# Fitting an antibody to an aromatic patch on an eel galectin

Covering exposed aromatic side chains poses a chemical problem: a binder must shield their greasy faces from water while satisfying the polar groups around them. This site on a galectin from Electrophorus electricus mixes tryptophan, phenylalanine and tyrosine with serine, histidine and accessible backbone. No experiment was performed, so all structures and binding effects here are a model's predictions.

Target sequence: KCLFSLQNKSYTEPIPGGLKLGQALFFQGVVPSDCERFVIDLKTGTKDDGNIAFHFSACMSHVCCDTFRNRAWEKQYNTAWSPFAKGAAFDMFMVIKQEGYEVIVNGQMFCMFNHRMPLESWFVDQQLTLLSIKWTMLI

Starting antibody Fv: VH: EVQLVQSGAEVKKPGSSVKVSCKASGYTFTKSVMHWVRQAPGQGLEWIGEIGVNFDIAKYNQKFKDRATLTVDKSTSTAYMELSSLRSEDTAVYYCARTDMYSGSLAMDVWGQGTLVTVSS VL: DIQMTQSPSSVSASVGDRVTITCKASQSIDDYLAWYQQKPGKSPKLLIYKDGNLQSGVPSRFSDSGSGTDFTLTISSLQPEDFATYFCQQAKSPPYTFGGGTKVEIK

This is the structural model for those sequences.
């Protein structure tokens, strides 16, 4: 449903030191003009058998978030609105808070995805060719 | 109780504008998407657009983009749809309908009672 | 834009009959389909939302099946209060589009 689309190129970046409370991941890019969906995954591994702590699947109509573990998707968390548009630039933070992942898009708080599994993510997978990924600790 | 209450029927001349209001109650207005849908007499349903209430950003069906304006007033929990340059084919019942932002339904689960807009020469 | 084609345009049936209504999308909408009931002079009422979920308060005689492009709404035992027009709607991609409607008439 909000499953990862594998038709597009996929890029994997390691998370230095692994995912931690207080960390923020900063994504910067442009949604391609022909993009129907893009995915950002915080994963434990680079292969299909790795768990996904936070699956962020963005369409132009809505955003779907979930966790993949035990070879299955769990309960979808959906927003009925998307801050993303074809051809438009965006800035996005994923801030790792005690409660979950706080997602801020273009300077505006968008959603919170509550933690379901331990902070064991070592990789970011994403499908955008122009994405800048940066790491910082927010105290 | 969740309710959407719309303004009353309007009779308009071609070339003029109409602004329909939709007052929400019984839920957190900012945690919703407000849709506007119209239905010409004896016809089906046509989506005009939506507004993410908290973000105050509207998205439109391209058919209406140059003539429709969706706004919200968060302080009064009221959504508005304005349609300009009215034509006789704009005669329809106009509905507001909400989708809960986070329920996961992605569907219009509450509808206003409808506002008949009649455009006649 | 995703076109939604609904059939039949009308059906006459007796109380207790099984009624099926089909809805076809011009491209895959996964399971992002909703069904609405509209009685004369009233606003639409949500029956079923994505992944075949029944809206609260809707009788269990209503169900849907399908995914991708082909969907079916079933009323397992038609009741007198089910006289109405039914619309499918895709919720996958704006502009959100509706089928043309199916008018169900009780004999």
């Amino acid at each position: 449903k909000c499953l990862f689309s594998l038709q597009n190129k996929s890029y994997t970046e390691p998370i230095p030191g692994g995912l931690k409370l207080g960390q923020a991941l900063f994504f910067q890019g442009v949604v391609p003009s022909d993009c129907e969906r893009f995915v950002i995954d915080l994963k434990t591994g680079t292969k299909d058998d790795g768990n996904i702590a936070f699956h962020f699947s963005a369409c132009m109509s809505h955003v779907c978030c979930d966790t993949f573990r035990n070879r299955a998707w769990e309960k979808q968390y959906n927003t009925a609105w998307s801050p993303f548009a074809k051809g438009a630039a965006f800035d996005m933070f994923m801030v790792i808070k005690q409660e979950g992942y706080e997602v801020i898009v273009n300077g505006q708080m968008f959603c919170m995805f509550n933690h379901r599994m331990p902070l064991e993510s070592w990789f970011v997978d994403q499908q955008l060719t122009l994405l800048s990924i940066k790491w910082t600790m927010l105290i | 109780e969740v309710q959407l209450v719309q303004s009353g029927a309007e009779v308009k001349k071609p070339g003029s504008s109409v602004k329909v209001s939709c007052k929400a109650s019984g839920y957190t207005f900012t945690k919703s998407v407000m849709h506007w849908v119209r239905q010409a007499p004896g016809q089906g349903l046509e989506w005009i657009g939506e507004i993410g209430v908290n973000f105050d950003i509207a998205k439109y069906n391209q058919k209406f983009k140059d003539r429709a304006t969706l706004t919200v007033d968060k302080s009064t929990s009221t959504a508005y749809m304005e349609l300009s340059s009215l034509r006789s084919e704009d005669t329809a019942v106009y509905y507001c309908a909400r989708t809960d932002m986070y329920s996961g339904s992605l569907a219009m689960d509450v509808w206003g009672q409808g506002t008949l807009v009649t455009v006649s020469s | 834009d995703i076109q939604m084609t609904q059939s039949p345009s009308s059906v006459s049936a007796s109380v207790g009959d099984r009624v099926t209504i089909t809805c076809k999308a011009s491209q895959s909408i996964d399971d992002y389909l909703a069904w609405y009931q509209q009685k004369p002079g009233k606003s639409p009422k949500l029956l079923i939302y994505k992944d075949g979920n029944l809206q609260s308060g809707v009788p269990s005689r209503f169900s849907d099946s399908g995914s991708g492009t082909d969907f079916t709404l079933t009323i397992s035992s038609l009741q007198p209060e089910d006289f109405a027009t039914y619309f499918c709607q895709q919720a996958k991609s704006p502009p959100y589009t509706f089928g043309g409607g199916t008018k169900v008439e009780i004999k």

HC and LC mark the binder's heavy and light chains, each numbered sequentially rather than by an antibody scheme. Initially, HC V33, F55, I57, K59 and M101 surround target W81, while the LC meets target K1, S61 and H62. Each variant is built on, and compared with, the best design so far, called the parent.

## 1. HC F55L and HC Y102R

HC F55, in CDR-H2, rests against target W81 and F110, and HC Y102, in CDR-H3, against target Y77 and T79. One would expect this variant to bind far more weakly than the parent.

No reliable bound arrangement emerges. Losing both rings probably removes useful packing, but the effects of the mutations cannot be separated.

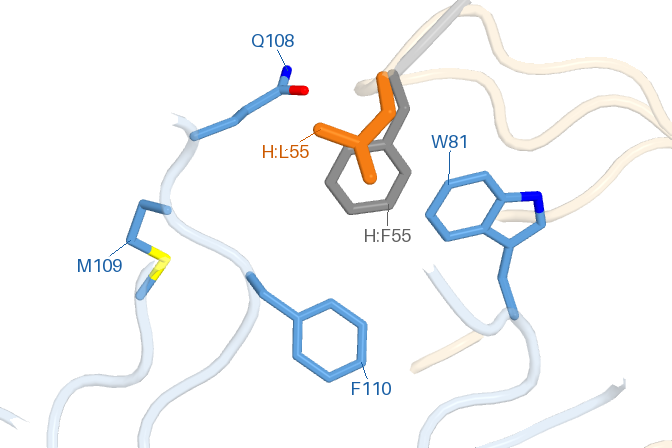
HC F55L overlaid on the parent's pose, with the old side chain gray, the new one orange, and target W81, Q108, M109 and F110 blue. Each close-up shows one of several predicted models, with close polar atoms joined by dashes; the text goes by what most predictions agree on, which may be fewer bonds.

## 2. HC Y102W and HC L106Q

HC Y102 touches target Y77 and T79, while HC L106 lies against target H62 and A80. There is reason to expect that these mutations make binding weaker.

The tryptophan keeps both contacts and reaches target C65, C111 and M112, while the glutamine keeps only A80. The binder shifts, and LC P94 and Y96 leave target S61. Either the bigger ring or the polar amide may disturb the fit, so extra local contacts need not mean a better interface.

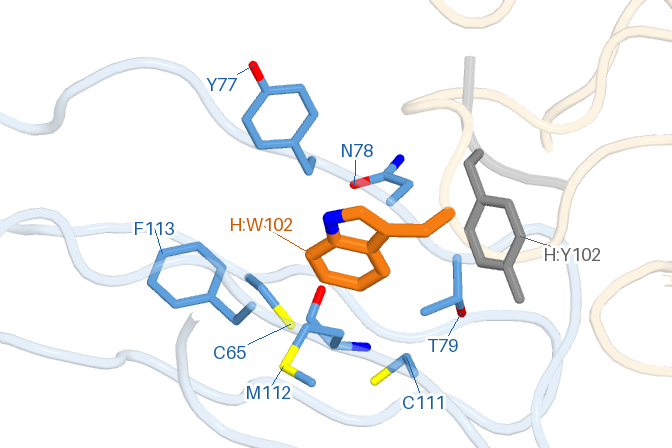
HC Y102W near target C65, Y77, T79, C111 and M112.

## 3. HC T99S and LC D51E

HC T99 grazes target A80, and LC D51, in CDR-L2, forms a salt bridge with target K1. With these mutations, the binder is predicted to grip the target worse.

Neither new residue holds a steady contact. Both changes look conservative, yet serine lacks a methyl group and glutamate carries its charge farther out. Either could spoil the local geometry.

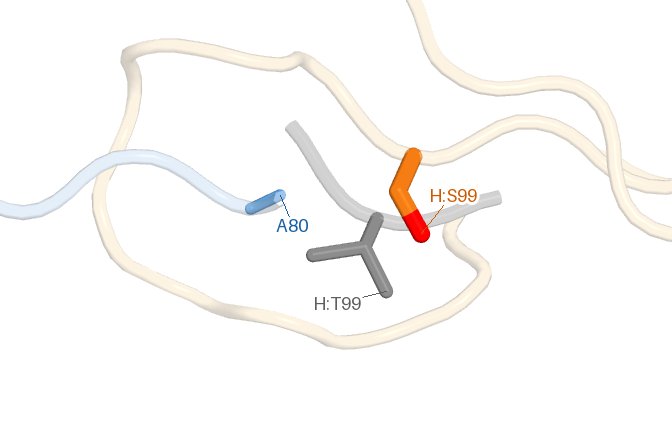
HC T99S beside target A80.

## 4. HC F55K

Lysine replaces the ring that lies against target W81 and F110. In the model, association with the target deteriorates sharply.

The binder adopts a different pose, with HC K55 touching target D48. This mutation stands alone, and it suggests that a flexible, charged chain is a poor substitute for a ring on this aromatic patch.

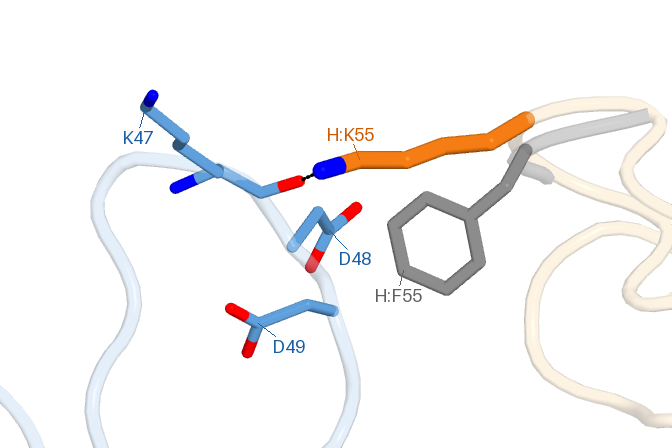
HC F55K near target K47, D48 and D49, with the parent overlaid on the new pose.

## 5. HC K59L and HC M101L

HC K59 hydrogen-bonds to the backbone of target M60 and S82 and leans on W81. HC M101 touches target T79, A80 and W81, and shares a backbone hydrogen bond with A80. Evaluated computationally, this pair of mutations hurts binding badly.

The model finds no convincing complex. Leucine cannot make lysine's side-chain hydrogen bonds, which is a plausible cause, though the methionine replacement may contribute.

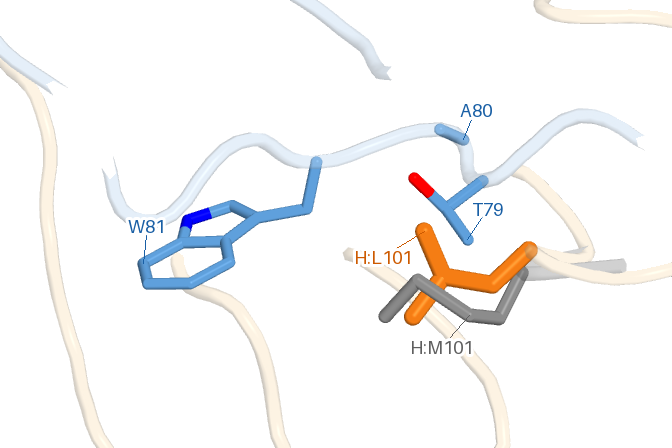
HC M101L overlaid on the parent's pose, beside target T79, A80 and W81.

## 6. HC S103D

HC S103 sits in CDR-H3 without a lasting target contact. For this mutation, predicted binding is higher, and the variant becomes the parent.

The aspartate has no steady partner either, so contacts do not explain the gain. Altered loop preferences or longer-range electrostatics are possibilities.

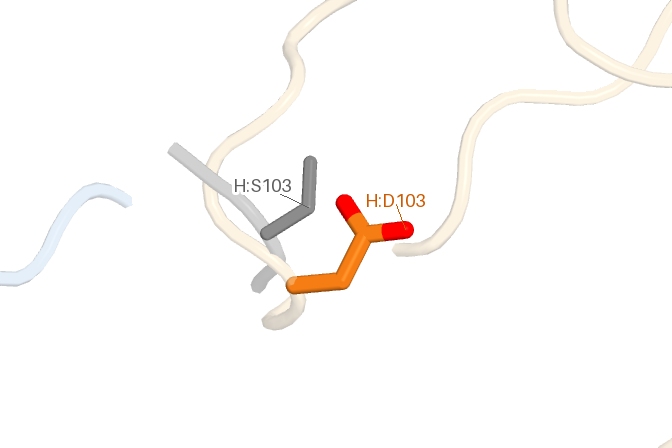
HC S103D, with no target residue close enough to draw.

## 7. HC Y102T

In the new parent, HC Y102 rests against target Y77. One would expect the threonine variant to bind much more weakly.

No trustworthy pose is obtained. Threonine retains a hydroxyl but lacks tyrosine's reach and broad ring, which suggests that this position depends on one or both.

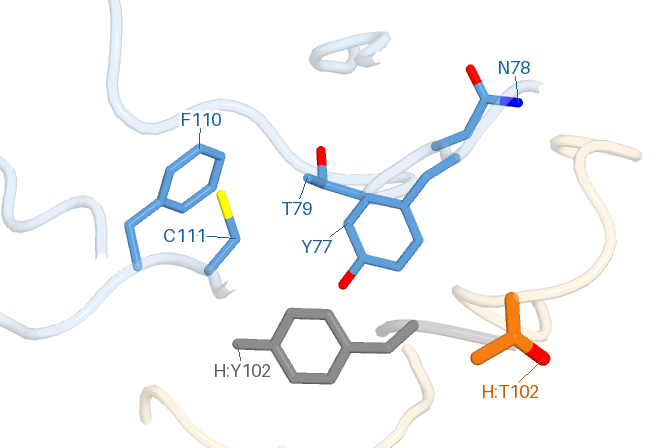
HC Y102T with target Y77, N78, T79, F110 and C111.

## 8. LC K92F and LC P94L

Both CDR-L3 residues meet target S61, LC K92 through a backbone hydrogen bond and LC P94 through packing. There is reason to expect stronger binding from these mutations, and both are carried forward.

The new residues preserve those contacts. Elsewhere, HC K59 gains a hydrogen bond to the backbone of target F84, and HC M101 trades packing against target A80 for F110. A subtle resettling of the interface may be responsible, but neither mutation can be credited alone.

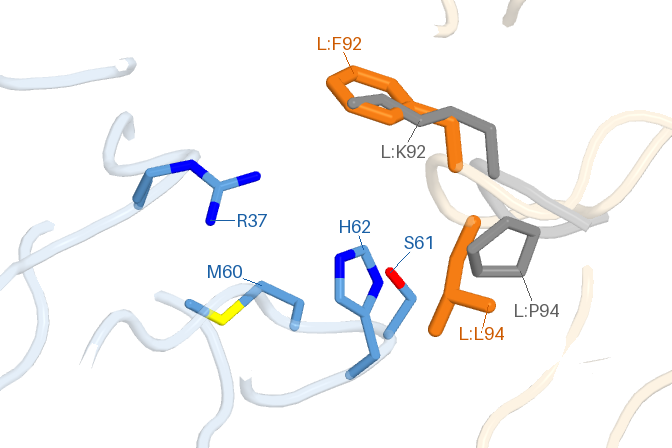
LC K92F and LC P94L near target R37, M60, S61 and H62.

## 9. HC K31D

This mutation reverses a charge in CDR-H1, where HC K31 has no regular target partner. The binder is predicted to grip the target about as well as before, so the parent stays.

The aspartate also makes no steady contact, although HC F55 now touches target P83. Charge at this position appears to matter little.

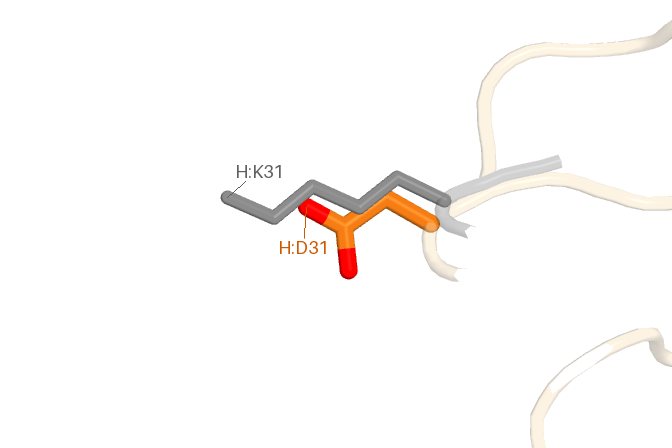
HC K31D, with no target residue within drawing distance.

## 10. LC F92I

LC F92 hydrogen-bonds to target S61 through its backbone. With isoleucine, the modelled association seems to hold, and the parent is retained.

The bond persists, and the new side chain touches target L3. Lysine, phenylalanine and isoleucine all support this bond, as one might expect of an interaction made by the main chain.

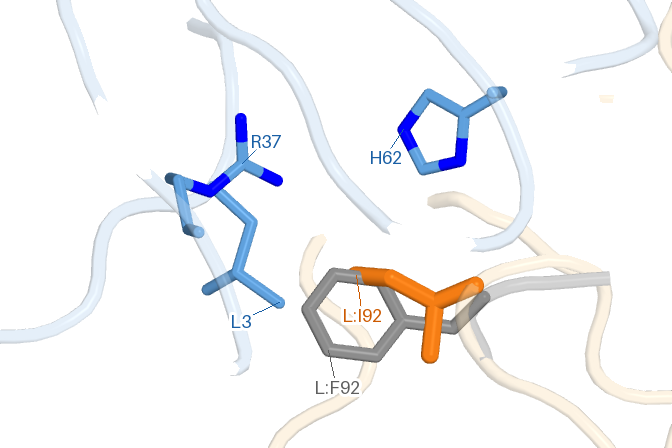
LC F92I near target L3, R37 and H62.

## 11. HC M101L and HC S105E

HC M101 now lies against target W81 and F110 and bonds to the A80 backbone, while HC S105 has no stable contact. By computation, these mutations hurt binding.

Leucine keeps the backbone bond but touches target T79 in place of the aromatic rings, and glutamate finds no partner. HC E50 also loses contact with target W81, and HC K59 its bond to target F84. Poorer coverage of W81 is a plausible cause, though the added charge cannot be excluded.

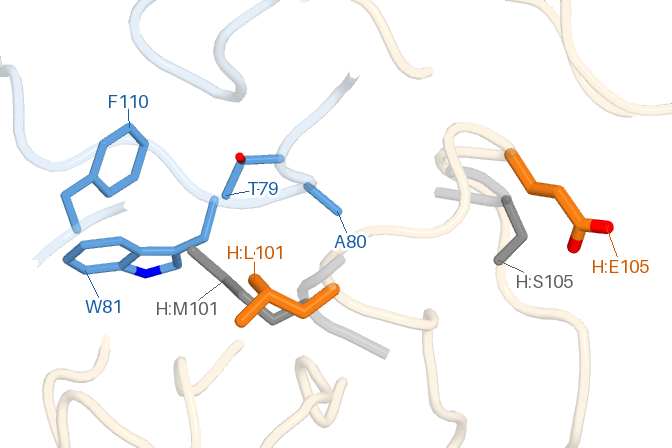
HC M101L and HC S105E with target T79, A80, W81 and F110.

## 12. HC G52A and HC D100L

HC G52 only brushes target W81, as HC D100 does target A80. One would expect this variant to bind about as tightly as the parent, which remains in place.

Alanine packs against target W81, while leucine stays marginal. HC Y102 and D103 gain contact with target Y77, and D103 forms a backbone bond with target N78. However, HC V33 and E50 leave W81, and HC K59 loses its bond to target F84. The gains and losses may cancel.

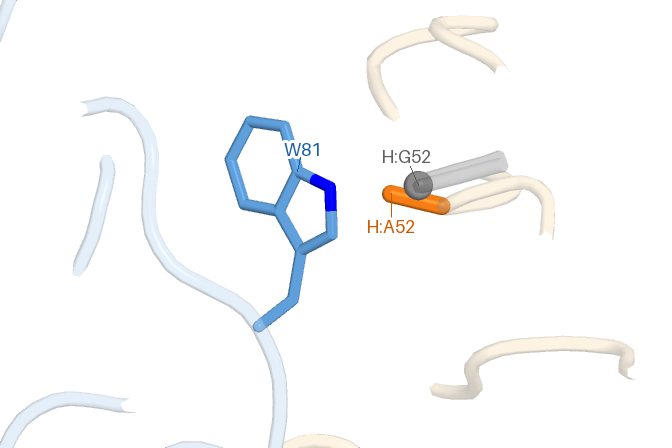
HC G52A beside target W81.

## 13. HC F55Y

This mutation adds a hydroxyl to the ring that contacts target W81, Q108 and F110. Predicted binding is steady, and the parent is kept.

Tyrosine retains W81 and Q108, and exchanges the F110 packing for a hydrogen bond to the backbone of target M109. Set beside the lysine variant and the leucine-containing pair, this suggests that the ring is the important feature.

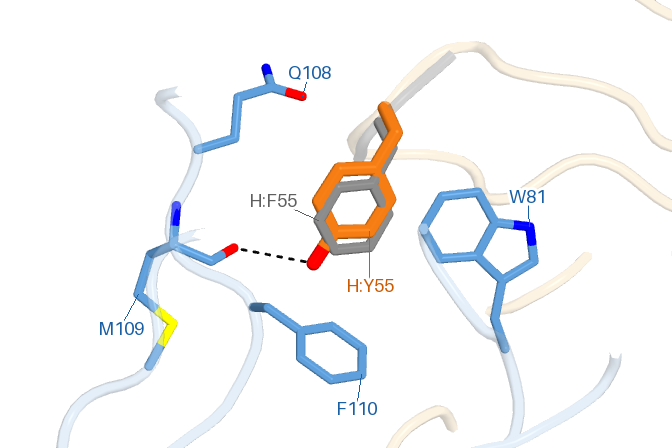
HC F55Y near target W81, Q108, M109 and F110.

## 14. HC M101I and LC A91V

HC M101 contacts target W81, F110 and the A80 backbone, while LC A91 skims target H62. There is reason to expect that these mutations leave binding about the same, and neither is adopted.

Isoleucine keeps the backbone bond and touches target T79 and W81, while valine still only skims H62. Contacts elsewhere are traded: for example, LC Y32 gains a hydrogen bond to target N78 as HC F55 leaves target F110. Keeping W81 may distinguish isoleucine from leucine, although the accompanying mutations cloud that comparison.

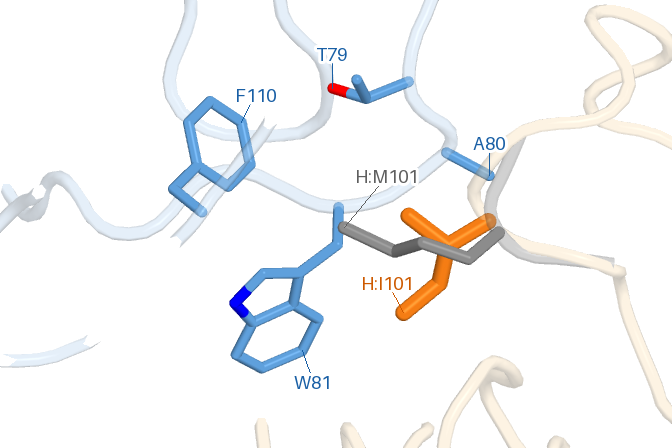
HC M101I beside target T79, A80, W81 and F110.

## What this target wants

The best design is variant 8, which carries HC S103D, LC K92F and LC P94L and is predicted to bind far better than the starting antibody.

Final sequence: VH: EVQLVQSGAEVKKPGSSVKVSCKASGYTFTKSVMHWVRQAPGQGLEWIGEIGVNFDIAKYNQKFKDRATLTVDKSTSTAYMELSSLRSEDTAVYYCARTDMYDGSLAMDVWGQGTLVTVSS VL: DIQMTQSPSSVSASVGDRVTITCKASQSIDDYLAWYQQKPGKSPKLLIYKDGNLQSGVPSRFSDSGSGTDFTLTISSLQPEDFATYFCQQAFSLPYTFGGGTKVEIK

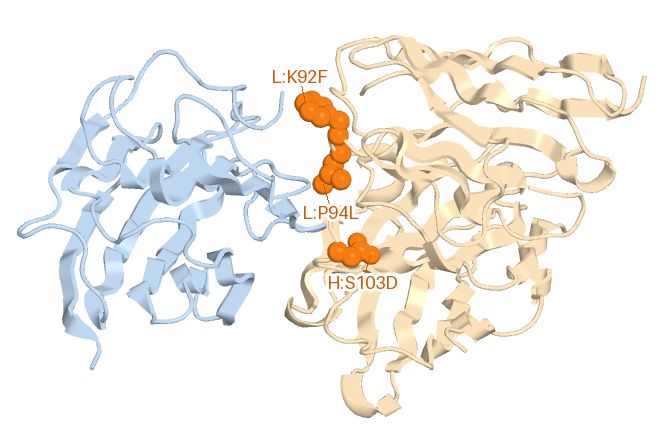
The final complex, with the target pale blue, the binder pale orange, and the side chains changed by HC S103D, LC K92F and LC P94L as orange spheres.

The predictions favor a largely hydrophobic enclosure for target A80, W81 and F110, built from HC V33, F55, I57, M101 and L106. HC position 55 appears to need an aromatic ring, either phenylalanine or tyrosine. Methionine suits HC position 101, where isoleucine is tolerated in the pair tested. Tyrosine is favored at HC position 102, where it finally packs against target T79 and C111 and hydrogen-bonds to the F110 backbone.

Polar contacts border this core. HC K59 bonds to the backbone of target M60, S82 and F84, while the main chains of HC M101 and LC F92 engage target A80 and S61, respectively. The model also favors aspartate at HC position 103, and phenylalanine or isoleucine at LC position 92 together with LC L94.

The clearest things to avoid are lysine at HC position 55 and threonine at HC position 102. The predictions also disfavor the pairs that enlarge HC Y102, replace HC K59, put leucine at HC position 101 or break the LC D51 salt bridge, although none of these changes is tested alone.